A tryptophan on one of the target's helices marked the binding site, which also held isoleucine, leucine and methionine side chains and several polar loops. The target was a lysozyme from Pseudomonadota, and the binder was a nanobody.

Target sequence: MHEHFDGAKALSQAGLAWLQKAEGLRLAPYDDQTGKPCRQWVAGATIGYGHLISREQWPQYCHGISQGQAGQLLQQDLRPFEKTVLAGVRRALRPHQFDALVGLCFNIGGKAFASSSVLKLVNDPAAPTPYPDLEAAWKAWSRSQGKTMPGLLRRRSEELAIYLHARYP

Starting nanobody: QVQLVETGGGLVQPGGSLRLSCTASGFTVSTALMTWYRQAPGKQRELVAVISNRSSSKNYTDSVRGRFTISRDNTKNMVYLQMNSLKPEDTAVYYCNVMEGDSWGQGTQVTVSS

Co-folded model of the target and the binder:
Amino acid sequence: MHEHFDGAKALSQAGLAWLQKAEGLRLAPYDDQTGKPCRQWVAGATIGYGHLISREQWPQYCHGISQGQAGQLLQQDLRPFEKTVLAGVRRALRPHQFDALVGLCFNIGGKAFASSSVLKLVNDPAAPTPYPDLEAAWKAWSRSQGKTMPGLLRRRSEELAIYLHARYP
Amino acid sequence: QVQLVETGGGLVQPGGSLRLSCTASGFTVSTALMTWYRQAPGKQRELVAVISNRSSSKNYTDSVRGRFTISRDNTKNMVYLQMNSLKPEDTAVYYCNVMEGDSWGQGTQVTVSS
């Protein structure tokens, strides 16, 4: 019975626009290892907003896609991550909070998100985690072994601005 | 159980290239923020490169940006590190993992010397 998921939450238009800008757009296949266009399938073949093309998908994408098709592909790629956030969060979310959590989940992966201190603190601000607060837990996904990746920190900061303040870049 | 096997290291002269491979089992690399680390003798292990489940989302430390490229093949459950223009300071044991993962492989030794 298809009753309780008819209103299943999806990224808002502002959230989708933010992710499209963050992922960048390529309408023709390229090799993500070199950044150069590819005319034959390679393991790193990529199109749209960062969609990795499988060997089986190559005939569908080898001639390129429209911007509208790239947008549809991104929405399809987002669905598992939207579902992961909805399954994991046990508190009501404002639309911008949902957008930010999906953006994080999309970047770090569903498994990492599901076990993250971020999710624990969203569900329970008093949860015991290695981090003093939600911001610290969120920004921790920009560093490892004492070293910060500036590009990841910038992305985490954008996500936090959306989550805390509905402030889209 | 999570297992990571790094291969492709070796001895190379400055300016040379190597391609490292990481075979993962016990989890799917497409569901994780995958990372290459390195550990030079007498140093702490440090983050080198990160790739999200989106191929377009890659990040590097400043010392390797423009020279190293992280990539993956989801069909083989593998992650790669293409290392070009190698320098003696790149000498280290290289490891792959999920970001902040607890399970470590043996690593693969990269030695850059004349």

All structures and binding effects here were predicted by computation, and none was measured. Numbering runs sequentially along each chain, without an antibody scheme. Each trial was compared with the reference, the best design up to that point.

## Trial 1: A32Y, S52Y, S57Y, N59L

A32Y, S52Y, S57Y and N59L together: a far worse predicted binder. The binder's S52 had rested against target N107, and its S57 had hydrogen-bonded to the same residue. The variant could not be placed reliably. Tyrosines may have crowded that spot, but no single mutation could be blamed.

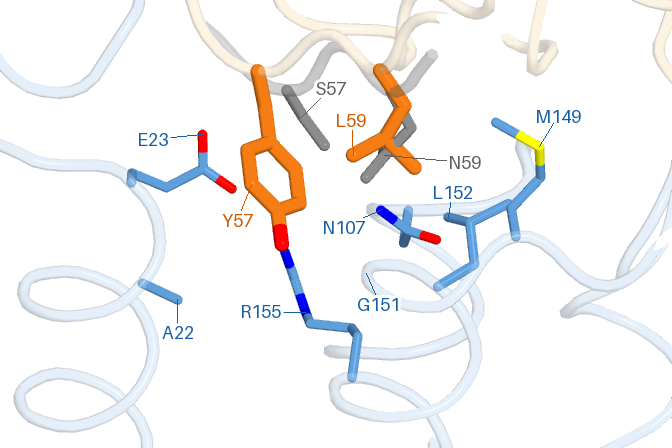
N59L and S57Y near target N107, M149 and L152, with old side chains gray, new ones orange and target residues blue. The close-ups each come from a single predicted structure, whose polar contacts are dashed; the text goes by what most predictions agree on, which may be fewer bonds.

## Trial 2: T31W

For mutant T31W, predicted binding was diminished. In CDR1, T31 had grazed target I108 and G109, whereas the tryptophan lay against target P80 and F81. The added contact did not explain the loss.

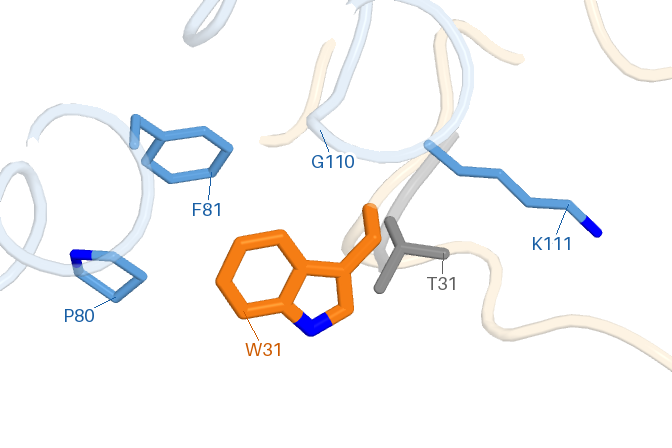
T31W with target P80, F81, G110 and K111.

## Trial 3: T31D

In the modelled complex, T31D was an affinity-enhancing change, and it was carried forward. The aspartate only brushed target I108, G109 and G110, while binder E100 gained contact with target W141. Attraction to nearby target K111 may have helped, although no salt bridge appeared.

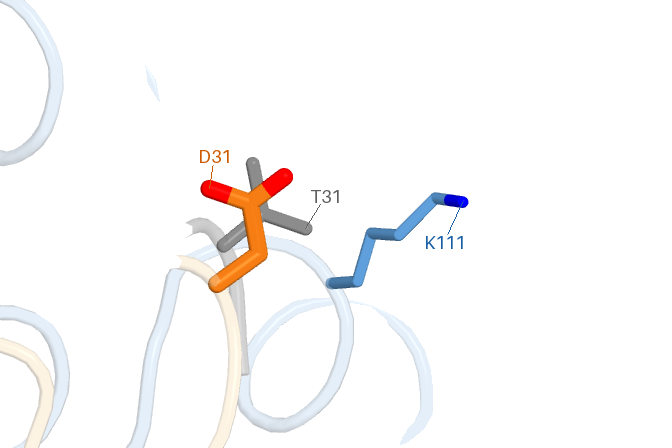
T31D with target K111.

## Trial 4: N59M

Against the reference, N59M was predicted to lose heavily on binding. In CDR2, N59 had met target M149, G151 and L152, and methionine kept only the latter two. Binder S55 gained a hydrogen bond to target D32. The longer side chain perhaps fitted poorly, despite its nonpolar neighbors.

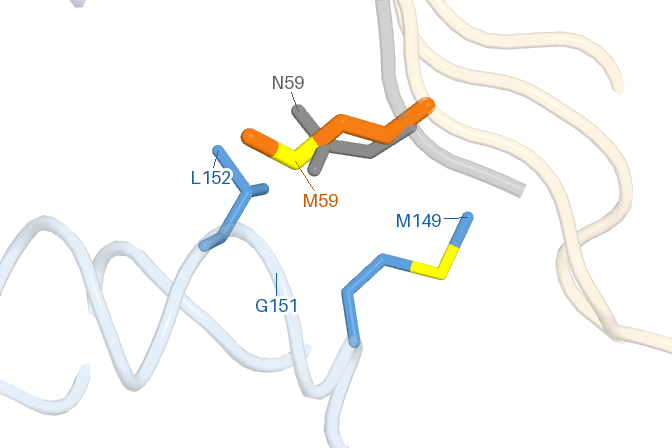
N59M with target M149, G151 and L152.

## Trial 5: L33S, S55D, S57R, E100N

The variant with L33S, S55D, S57R and E100N was expected to bind far less tightly than the reference. Binder S55 had touched target D32, and binder S57 had lain near target R155, so the new charges may have been repelled. No dependable structure emerged to test this, and the mutations' effects could not be separated.

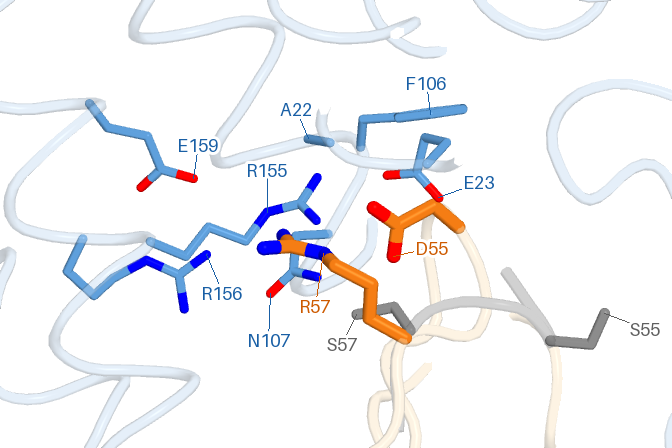
S57R and S55D, laid onto the earlier design's pose, with target E23, N107 and R155.

## Trial 6: L33R

L33R: a much worse binder, by prediction. The CDR1 leucine had leaned on target I108. The nanobody now adopted a different pose, with the arginine forming a salt bridge to target D32 and hydrogen bonds to target T46 and the G50 backbone. The original nonpolar site probably could not accommodate a charge.

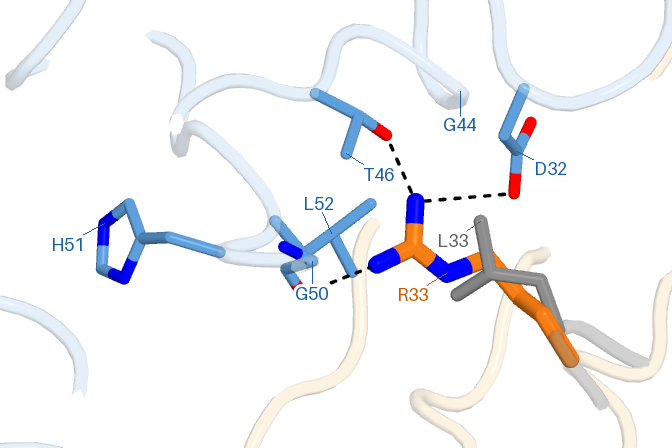
L33R, with the old binder laid onto the new pose, beside target D32, T46, G50 and L52.

## Trial 7: K58D

For mutant K58D, computed binding was sharply diminished. In CDR2, K58 had held target D32 through a salt bridge and a hydrogen bond to its backbone. Aspartate made no lasting contact, consistent with a side chain that was too short and carried the same charge as its partner.

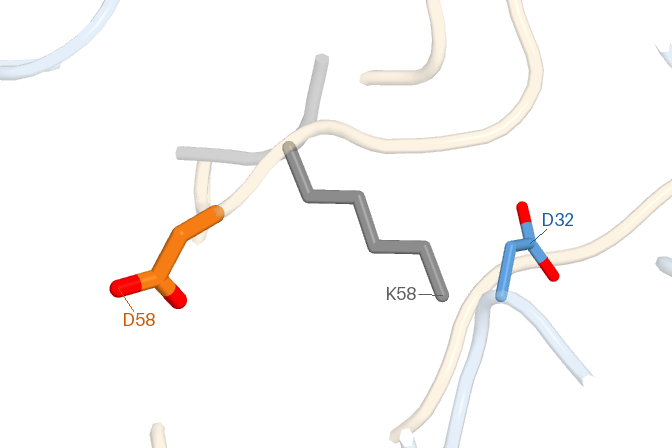
K58D with target D32.

## Trial 8: L33M

In the complex, L33M was predicted to enhance affinity, and it joined the reference. Methionine kept the contact with target I108 and also reached N107. Binder S52 gained a hydrogen bond to that asparagine, and binder N74 met target L52. A flexible, uncharged chain seemed to suit this site better than branched leucine or charged arginine.

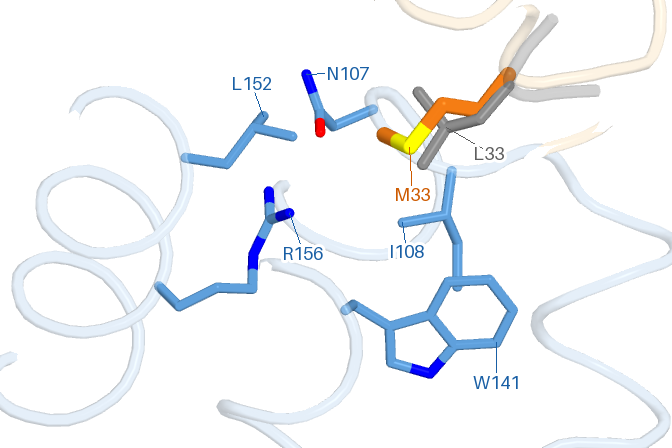
L33M with target N107, I108, W141 and L152.

## Trial 9: M99F

Against the reference, M99F won on predicted binding and was kept. In CDR3, the methionine had covered target W141, S142 and R143, and phenylalanine extended this to S144. Binder M33 also traded target N107 for W141. The flat ring plausibly filled the space beside the tryptophan more completely.

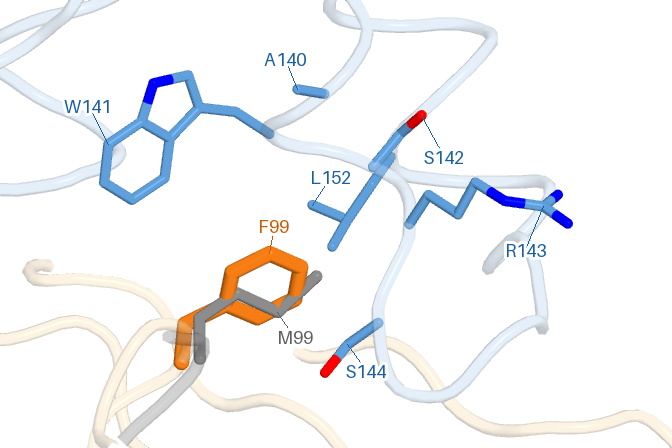
M99F with target W141, S142, R143 and S144.

## Trial 10: A32Y

The A32Y variant was expected to bind about as well as the reference, which stayed unchanged. In CDR1, A32 had scarcely reached target I108, while tyrosine settled against target K111 and A112. Backbone hydrogen bonds also formed from binder D31 to target A112 and from binder M33 to target I108. The contacts did not explain why no gain followed.

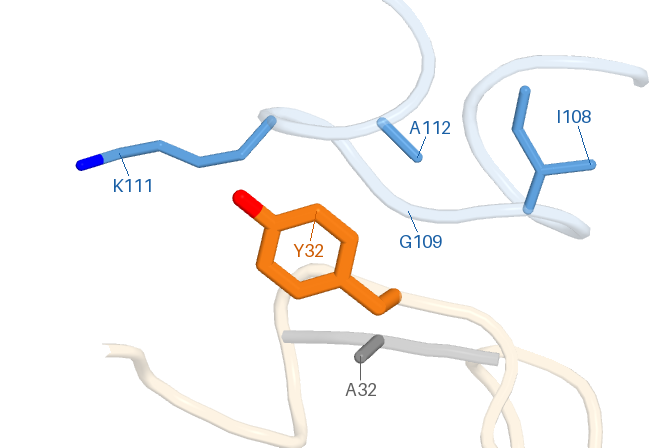
A32Y with target I108, K111 and A112.

## Trial 11: A32Y, S52G, N53S, S55G

A32Y, S52G, N53S and S55G together: a better predicted binder, and the new reference. Binder Y32 again met target K111 and A112, and binder M33 gained the backbone bond to target I108 and contact with L152.

In CDR2, G52 and G55 touched the target only lightly. Binder S53 kept the backbone hydrogen bond with target N107 but gave up the asparagine's contacts with target F81, F106, I108 and G109. Since A32Y alone had tied, the smaller CDR2 residues probably contributed, perhaps by easing the loop's fit. Their separate roles, and any dependence on the tyrosine, remained unresolved.

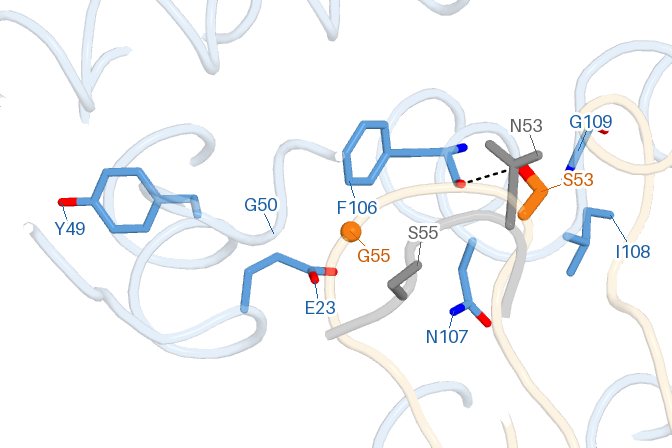
N53S and S55G with target E23, Y49, F106 and N107.

## Trial 12: I51K

For mutant I51K, predicted binding was roughly preserved, and the mutation was not kept. Both side chains at this CDR2 position only skimmed target D32, and lysine formed no salt bridge. The backbone of binder S57 gained a hydrogen bond to target E23, possibly offsetting contacts lost elsewhere with target E23, N107 and M149.

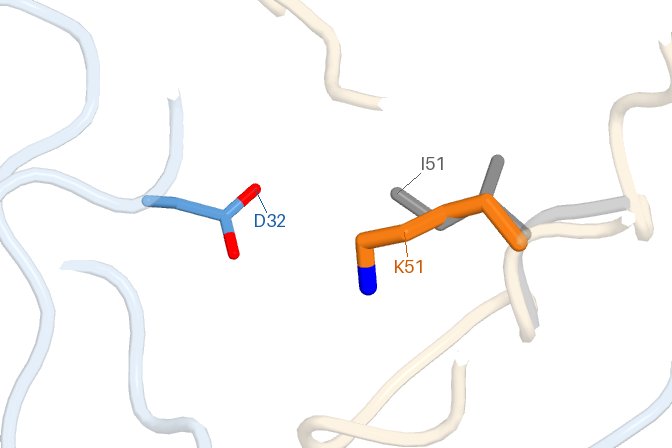
I51K with target D32.

## Trial 13: D31W, G55L, N59Y, F99Q

In the modelled complex, D31W, G55L, N59Y and F99Q together were strongly affinity-reducing. Binder W31 kept the existing backbone bonds, L55 reached target D32 and L52, and binder Y59 hydrogen-bonded to target N107. Binder Q99 still touched target W141 but exchanged the ring's broader coverage for hydrogen bonds to the backbone of target A140 and R143. The salt bridge from binder E46 to target K147 disappeared. Losing the ring may have mattered, though this trial did not isolate it.

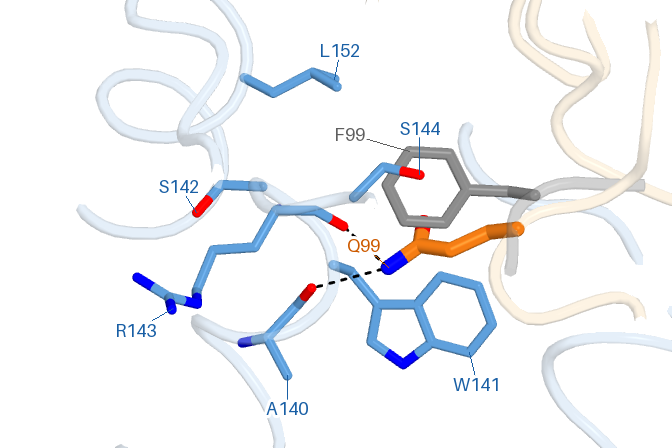
F99Q with target A140, W141 and R143.

## Trial 14: S57D

Against the reference, S57D roughly tied on predicted binding and was not carried forward. The CDR2 aspartate retained the hydrogen bond to target N107 and added a salt bridge to target R155, while binder R54 gained contacts. However, binder S56 lost its backbone-mediated bonds with target E23, so gains and losses may have cancelled.

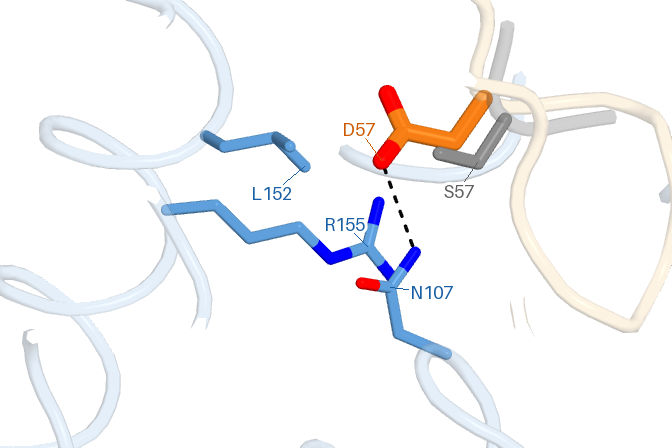
S57D with target N107, L152 and R155.

## Trial 15: S30P, S53D, S56L, F99L

The variant with S30P, S53D, S56L and F99L was expected to bind much less tightly than the reference. Its placement was too uncertain to read contacts from. Binder S30 had made no stable contact, but S53 had bonded to target N107 and S56 to target E23. The leucines removed the binder's S56 hydroxyl and F99 ring, both plausible but unproven causes.

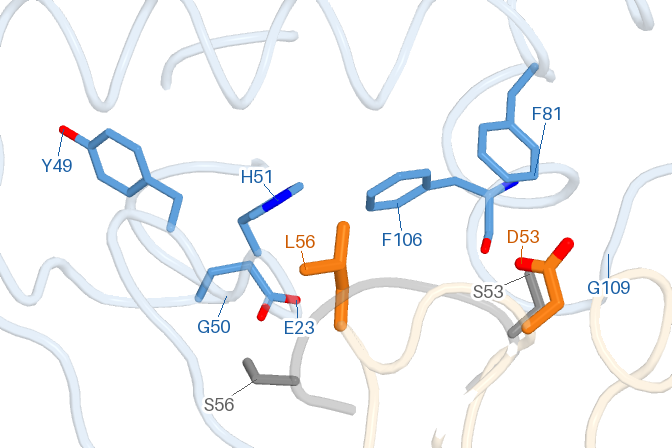
S56L and S53D with target E23, F81 and F106.

## Trial 16: F99E

F99E: a far worse predicted binder. Glutamate still touched target W141 and S144, hydrogen-bonding to the latter, but no longer covered S142 and R143. Binder S56 also lost its backbone-mediated bonds with target E23. A charged group was apparently a poor substitute for a broad nonpolar face here.

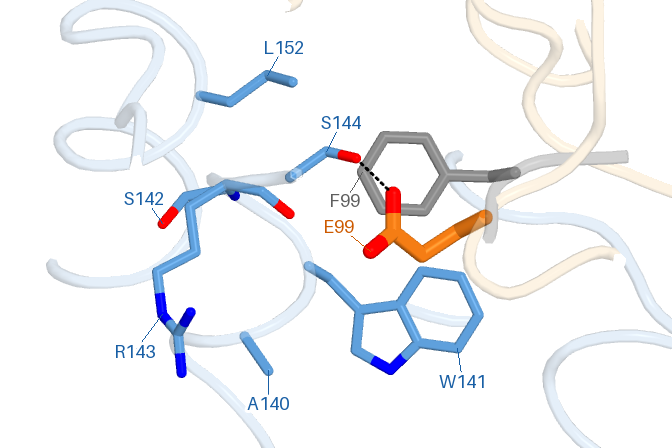
F99E with target W141, S142, R143 and S144.

## The resulting design

The best design came from trial 11 and carried T31D, A32Y, L33M, S52G, N53S, S55G and M99F. It was predicted to bind far better than the start, with a confidently modelled interface.

Final sequence: QVQLVETGGGLVQPGGSLRLSCTASGFTVSDYMMTWYRQAPGKQRELVAVIGSRGSSKNYTDSVRGRFTISRDNTKNMVYLQMNSLKPEDTAVYYCNVFEGDSWGQGTQVTVSS

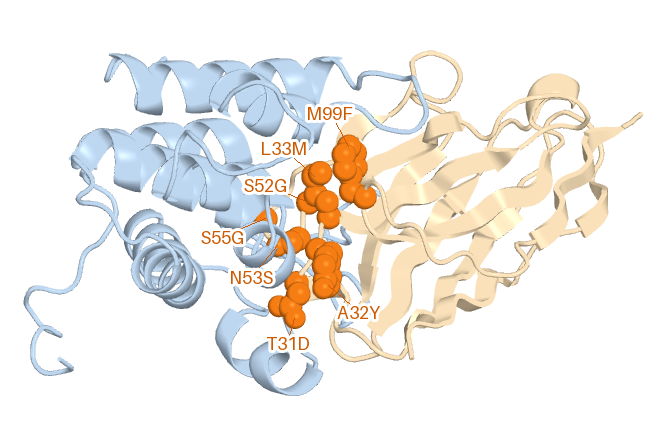
The whole final complex, with the target pale blue, the binder pale orange and side chains that differ from the start as orange spheres.

## What this target wanted

The predictions favored nonpolar side chains around target W141: phenylalanine at binder position 99, and methionine at 33, which also reached target I108 and L152. They favored aspartate at binder position 31 near target K111, lysine at 58 for target D32, and asparagine over methionine at 59. Small residues at binder positions 52, 53 and 55 were favored as a group, alongside tyrosine at 32. Binder S56 and S57 supplied hydrogen bonds to target E23 and N107, while framework Y37, E46 and L47 engaged the target loop from S144 to M149.

The predictions argued against arginine at binder position 33, acidic residues at 58 or 99, and tryptophan at 31. Every combination that put bulkier side chains into CDR2 also fared badly, though each included mutations elsewhere. Extra contacts, even salt bridges, did not by themselves ensure tighter predicted binding.